Minibinder design against a Mucilaginibacter BACON domain-containing protein

The target was a BACON domain-containing protein from Mucilaginibacter, possibly a single domain of it. Its site was a face of beta strands and adjoining loops, where two isoleucines lay among mostly small or polar residues.

Target sequence: MKKIIFLSLFTLLTIFTFSCKKSNSHTVKYTIQGTAKSAVTYVDGNGNTQNVTGADASWTTSFASTEHGLALKLTVISIDGSNIGGKIFIDGNQTAASNGNSGSVSITATLP

The starting binder, 78 residues long: SLEDDIEDVLEELLKYSKNDDDPEGQKMVNKLVKKLAKLVKEGKKKNPKKVIKILKKYKDKFSGATRQFLILKIKELQ

Modelled complex:
């Protein structure tokens, strides 16, 4: 009885570890660079829009996602219209960036 | 009036904020945001309650980052 239960539990754990070896997870990072507070809207790892009403001038966030083809988006408006930069990184690689010459930024990328 | 000017800027902002994929529209949004920030600063000195009322009237006509920007402006005035 005890050995059969232990074997069953070990088999279940093995199935979990085997499933966890799927390597389609990517780390997304959004960054902004500016001098003023801003309003930020971004697409999270589940494809939902998130809002940050008073982001600091060097605001950043990161998350993991497995959703192949997810449309990532960062939209930023600085509170006074001063210039603000925005960047999207996937697995540490910059995949989108604004030119930093506007207080209104909208940039996108696609999760591999 | 200052209040009319604020409303005019907000109406113009509505035209351009609905399509944030347009680079020319984004330039206009930034121009209007700068103009709005200036008018709100002036309005704060004269009648901040009236400026807040106008911003609240318009905030729910917007979505996305523009809506959040107006919420942030309202918080700044309170």
């Amino acid at each position: 009885m005890k050995k059969i239960i232990f074997l069953s539990l070990f088999t279940l754990l093995t199935i979990f570890t085997f499933s966890c070896k799927k390597s389609n997870s990517h780390t997304v990072k959004y960054t902004i660079q500016g001098t003023a507070k801003s309003a930020v809207t971004y697409v999270d790892g589940n494809g939902n829009t998130q809002n940050v009403t008073g982001a600091d001038a060097s605001w950043t966030t990161s998350f993991a996602s497995t959703e192949h083809g997810l449309a990532l988006k960062l939209t930023v408006i600085s509170i006074d219209g001063s210039n603000i930069g925005g960047k999207i990184f996937i697995d540490g690689n910059q995949t989108a960036a604004s030119n930093g010459n506007s207080g209104s930024v909208s940039i996108t990328a696609t999760l591999p | 009036s200052l209040e009319d000017d604020i409303e005019d800027v907000l109406e113009e902002l509505l035209k351009y904020s609905k399509n944030d994929d347009d680079p020319e529209g984004q330039k206009m949004v930034n121009k209007l945001v700068k103009k709005l920030a200036k008018l709100v600063k002036e309005g704060k000195k004269k009648n901040p309650k009236k400026v807040i009322k106008i911003l609240k009237k318009y905030k729910d006509k917007f979505s996305g980052a523009t809506r959040q920007f107006l919420i942030l402006k309202i918080k700044e005035l309170q």

Binder helices 2 and 4 met the target around I77, in a strand, and I79, in a loop. Helix 2 also ran past target D80, G81 and S102 to S104, while helix 4 reached N51 and T53. From a binder loop, D20 and D21 formed salt bridges with target K73.

All structures and changes in binding came from computational prediction, and none was measured experimentally. Each design was made from the parent sequence, meaning the best one found up to that point.

Design 1. The first mutation was N to G at position 30, in helix 2, where the asparagine had rested against target S102 and G103 and hydrogen-bonded to the G103 backbone. Predicted binding was stronger. G30 only grazed target S102 to S104, so leaving room beside this loop was probably worth more than the hydrogen bond. The mutation was carried forward.

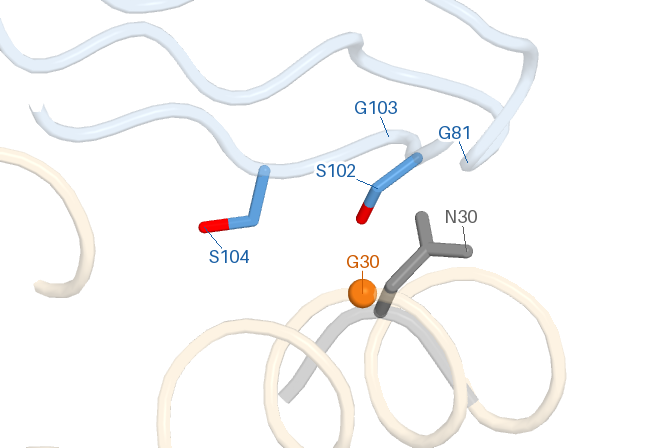
N to G at position 30, with the old side chain in gray, the new residue in orange and target G81, S102, G103 and S104 in blue. These views use one predicted model apiece and draw its polar contacts as dashes; the discussion ignores those that don't recur across predictions.

Design 2. V to A at position 33 changed a helix 2 residue that lay against target I77. Predicted affinity fell sharply. The alanine hardly reached I77, the binder shifted, and its L72 lost contact with target K37. The valine's methyl groups apparently helped seat the helix, and the parent sequence kept them.

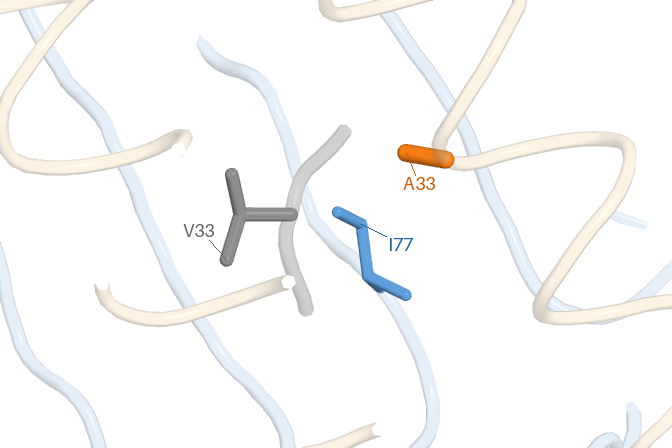
V to A at position 33 beside target I77, with the old binder laid onto the new pose.

Design 3. In helix 4, Q to L at position 68 replaced a glutamine that touched target N51 and hydrogen-bonded to T53. Predicted binding was about the same, and the mutation was not kept. Leucine retained the N51 contact without the hydrogen bond. Binder I71 lost target T53, and binder L72 exchanged target K37 and S38 for A39, suggesting that this edge tolerated some rearrangement.

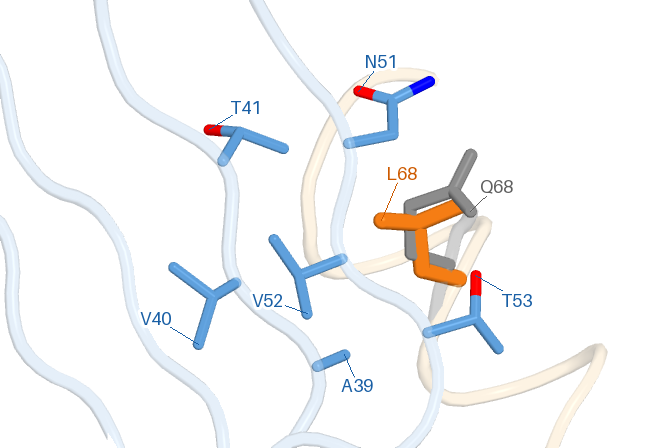
Q to L at position 68, with target A39, T41, N51 and T53.

Design 4. F to L at position 69 removed a helix 4 ring that covered target I77, S78 and I79. The change was predicted to stabilize the complex. L69 still met both isoleucines, while binder V33 gained contact with target G81 and binder E76 formed a salt bridge with target K37. The smaller hydrophobic side chain may have let both helices settle more closely. L69 joined G30 in the parent sequence.

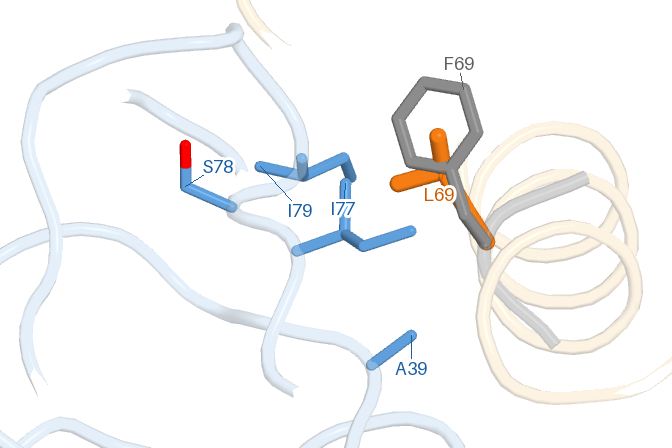
F to L at position 69, with target A39, I77, S78 and I79.

Design 5. Q to E at position 68 put a charge on the side chain that met target N51 and T53. Predicted affinity held steady, and the parent sequence stayed as it was. Glutamate reproduced the N51 contact and the T53 hydrogen bond, probably because it shares glutamine's shape and can also accept a bond from a hydroxyl group.

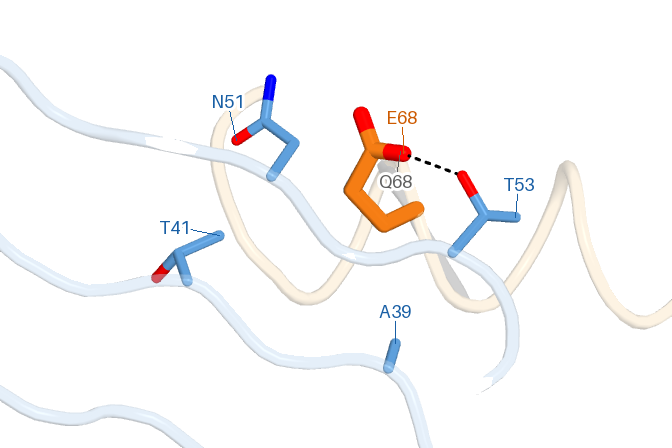
Q to E at position 68, with target A39, T41, N51 and T53.

Design 6. V to I at position 29 enlarged a helix 2 residue in contact with target S104. There was no appreciable change in predicted binding. I29 stayed against S104, and binder T66 gained contact with target I77. The extra methyl group seemed to fit without adding much, and it was not adopted here.

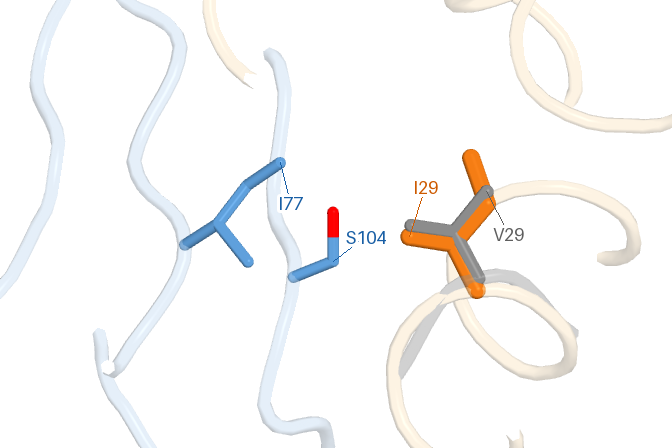
V to I at position 29, near target I77 and S104.

Design 7. Three mutations came together: D to E at position 20, G to K at position 30 and T to Y at position 66. D20 had paired with target K73, G30 had skimmed target G81 and S102 to S104, and T66, in helix 4, had brushed target I77. The set was predicted to weaken binding greatly and was dropped. E20 kept the salt bridge and hydrogen-bonded to target T75 and S106, K30 bonded to target N83 and the N101 backbone, and Y66 leaned on target I77. However, binder Q26, V33 and E76 lost their respective links to target S104, I77 and K37. Added bulk may have displaced more valuable contacts, though no single mutation could be blamed.

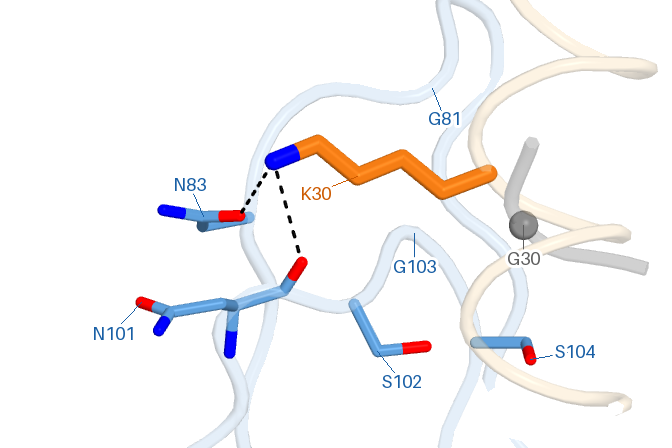
G to K at position 30, with target N83, N101, S102 and G103.

Design 8. This design combined D to N at position 20, A to Y at position 65 and L to I at position 72. D20 had bridged to target K73. In helix 4, A65 had sat against target T75 and I77, and L72 among target K37, S38, T53, G54 and I79. Predicted binding was far weaker, and the parent sequence stood. The binder could not be placed reliably, so no contacts were available to explain the result.

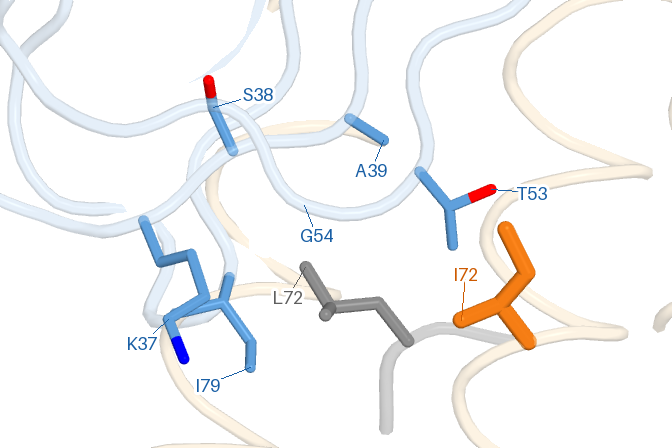
L to I at position 72 near target K37, S38, T53 and I79, with the variant laid onto the parent's pose.

Design 9. A to S at position 37 added a hydroxyl group where helix 2 touched target D80. Predicted affinity was essentially unchanged. Serine made the same contact with no new hydrogen bond, which may be why it offered no advantage. Alanine was retained.

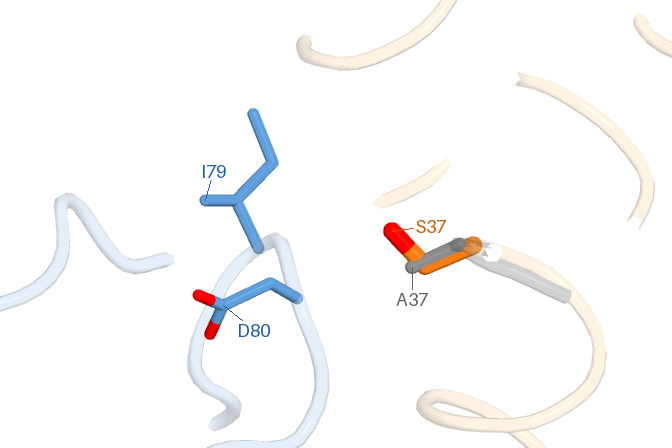
A to S at position 37, beside target I79 and D80.

Design 10. K to T at position 27 altered a helix 2 lysine that only just reached target S102. The complex was predicted to be about as stable as before, and the lysine stayed. Threonine's contact was equally faint, suggesting that the positive charge had contributed little.

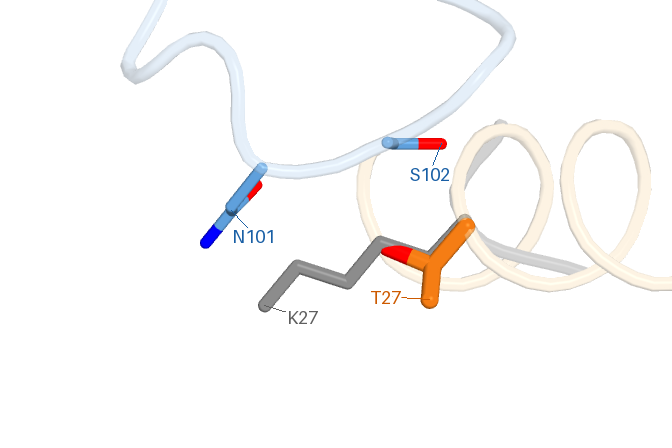
K to T at position 27, near target N101 and S102.

Design 11. K to R at position 27 replaced the same lysine at the fringe of target S102. Predicted binding remained level with that of the parent sequence, which was kept. Arginine also merely brushed S102, so this side chain probably lay too far out to matter.

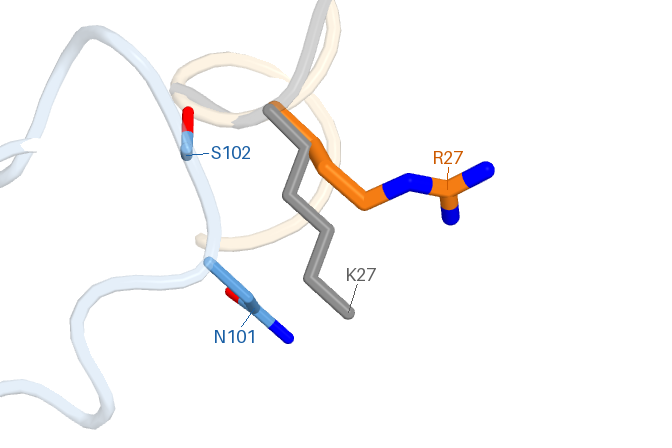
K to R at position 27, near target N101 and S102.

Design 12. The mutations were V to N at position 29, V to Y at position 33 and K to V at position 73. V29 had touched target S104, and V33 target I77 and G81. The binder's own K73, in helix 4, had lain along target I79 and hydrogen-bonded to its backbone. Predicted affinity fell, and the set was discarded. N29 made no consistent contact, Y33 met target I77 and S104, and V73 stayed on target I79. Binder Q26 lost its hydrogen bond to S104, and binder L69 lost I79. Disturbed hydrophobic packing was a plausible cause, but the mutations' effects could not be separated.

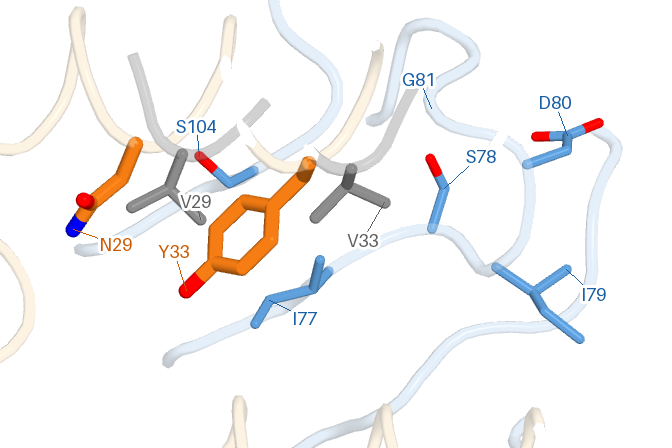
V to Y at position 33 and V to N at position 29, with target I77, I79, G81 and S104.

Design 13. L to I at position 72, made alone, reshaped the side chain nestled among target K37, S38, T53, G54 and I79. It was predicted to destabilize the complex. I72 gave up K37 and S38 for target A39, binder L69 lost target I77, and the salt bridge from binder E76 to target K37 disappeared. Branching nearer the backbone apparently suited this spot less well, and leucine remained.

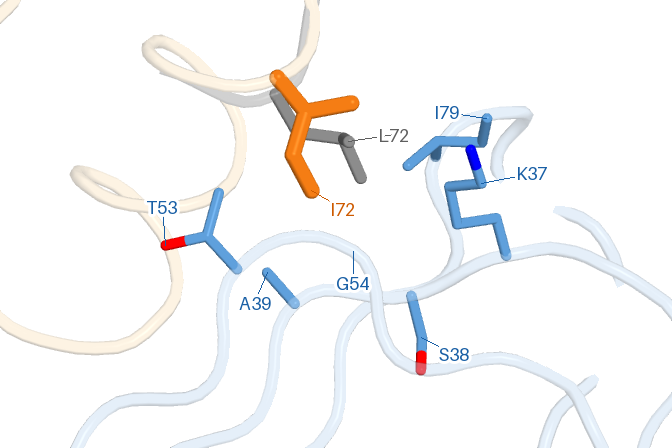
L to I at position 72, with target K37, S38, A39, T53, G54 and I79.

Design 14. D to S at position 21 was combined with Q to T at position 26 and K to G at position 27. D21 had paired with target K73. Q26, in helix 2, had hydrogen-bonded to target S104 and touched S106, and K27 had grazed target S102. Predicted binding was weaker, so none was kept. S21 and T26 made no lasting contact, while G27 still skimmed S102. The lost polar contacts could have been responsible, as could a helix loosened by glycine.

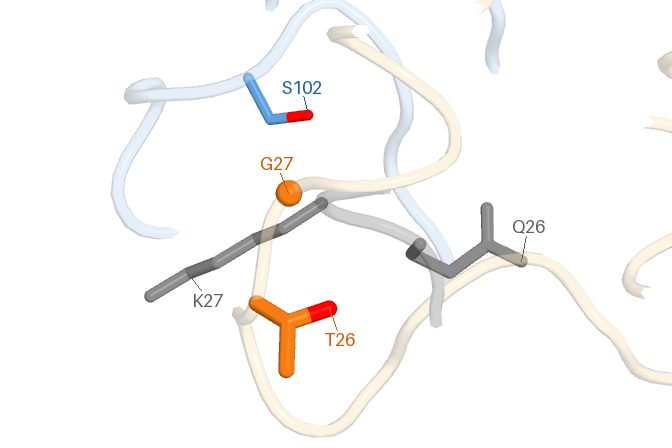
Q to T at position 26 and K to G at position 27 near target S102, with the old binder laid onto the new pose.

Design 15. V to F at position 33 placed a ring where valine had met target I77 and G81. A large drop in predicted affinity followed, and valine stayed. F33 kept I77 but lost G81. In helix 4, A65 and L69 gained target A39, and A65 made a backbone hydrogen bond with target T41, while I71, L72 and E76 lost target T53, S38 and K37, respectively. The ring was probably too large to fit without disturbing the neighboring helix.

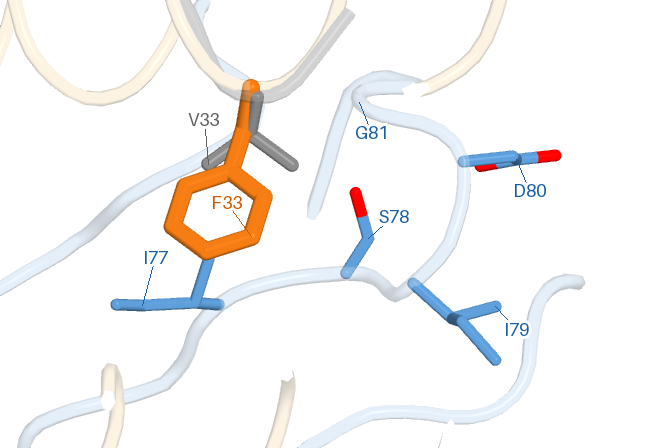
V to F at position 33, with target I77 through G81.

Design 16. This design carried D to E at position 20, G to S at position 30 and Q to E at position 68. On the target, D20 had bridged to K73, G30 had lightly touched G81 and S102 to S104, and Q68 had met N51 and T53. Predicted binding hardly moved, and the parent sequence was unchanged. E20 kept the bridge and hydrogen-bonded to target T75, S30 bonded to the target G103 backbone, and E68 preserved glutamine's contacts. The added bonds may only have repaid the cost of shedding water.

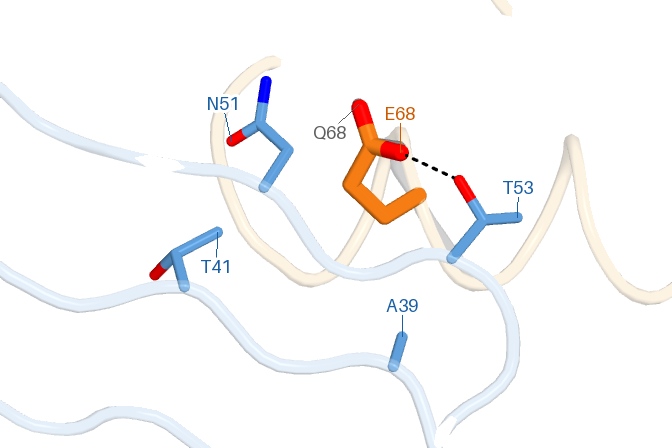
Q to E at position 68, near target A39, T41, N51 and T53.

Design 17. V to I at position 29 and Q to E at position 68 were joined by K to I at position 73. V29 had contacted target S104, Q68 target N51 and T53, and binder K73 target I79, including its backbone. Together they were predicted to strengthen binding, and all three were carried forward. I29 and E68 kept the earlier contacts, I73 lay against I79 without the hydrogen bond, and binder T66 gained target I77. The first two mutations had each been neutral alone, which pointed to hydrophobic contact by I73, though it was never tested singly and may have needed the others.

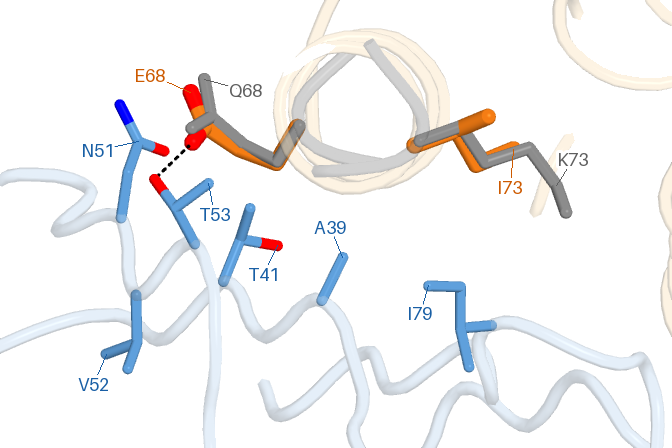
Q to E at position 68 and K to I at position 73, with target N51, T53 and I79.

Design 18. D to S at position 20 replaced a loop aspartate that paired with target K73. Predicted affinity was much the same, and the mutation was not taken up. Serine had no stable contact with the target, so this salt bridge appeared dispensable, perhaps because binder D21 could pair with the same lysine.

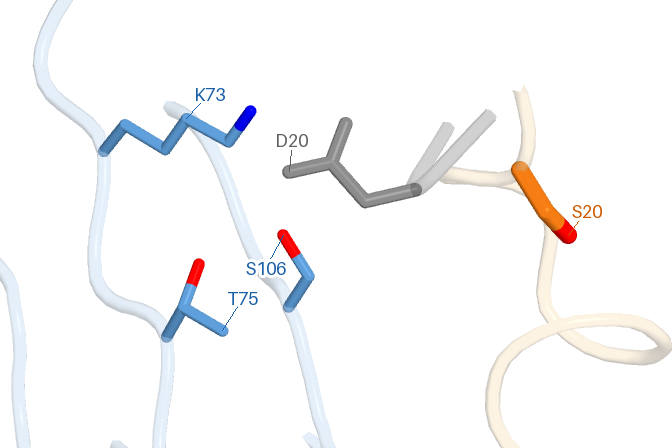
D to S at position 20, with target K73, T75 and S106.

Design 19. G to L at position 30 added a side chain where glycine had skimmed target G81 and S102 to S104. The mutation was predicted to destabilize the complex severely and was rejected. L30 pressed against target G81 and G103, but binder Q26 lost its backbone hydrogen bond with target S102 and its contact with S106, and binder D20 lost its salt bridge. Leucine probably wedged helix 2 away from the target.

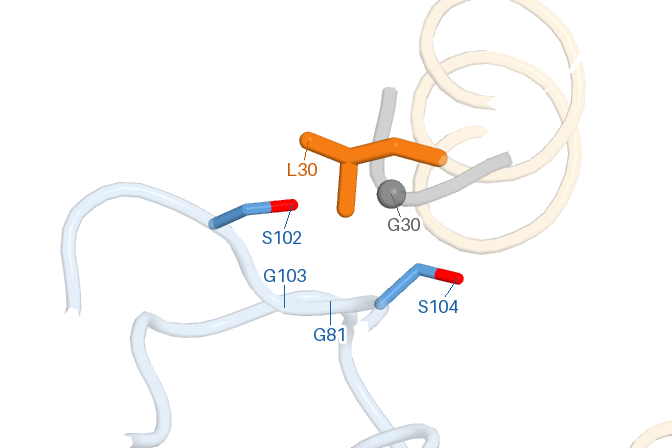
G to L at position 30, with target G81, S102, G103 and S104.

The best overall was design 17, with predicted binding far stronger than at the start. It carried V to I at position 29, N to G at position 30, Q to E at position 68, F to L at position 69 and K to I at position 73.

Final sequence: SLEDDIEDVLEELLKYSKNDDDPEGQKMIGKLVKKLAKLVKEGKKKNPKKVIKILKKYKDKFSGATRELLILIIKELQ

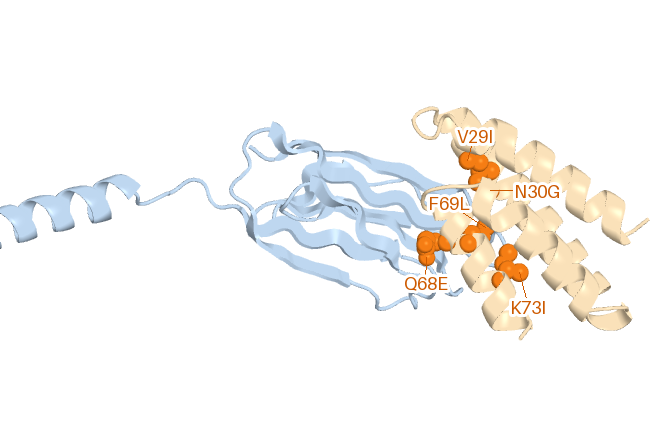
The final complex, with the target in pale blue, the binder in pale orange and the side chains that differ from the start as orange spheres.

The predictions favored medium-sized aliphatic side chains around target I77 and I79: valine at binder position 33, leucine at 69 and 72 and, less certainly, isoleucine at 73. Shape mattered, since alanine or phenylalanine at 33, phenylalanine at 69 and even isoleucine at 72 all gave weaker predicted binding. Position 30 was best left as glycine, with serine tolerated in one combination.

Around this core, the favored design linked binder Q26 to target S102, S104 and S106, binder D21 to target K73, and binder E76 to target K37, although none of these links was tested alone. Binder positions 20, 27, 29, 37 and 68 accepted the single substitutions tried. The predictions argued most strongly against bulk at 30 or 33 and against shrinking V33, and they favored a close hydrophobic fit over extra hydrogen bonds.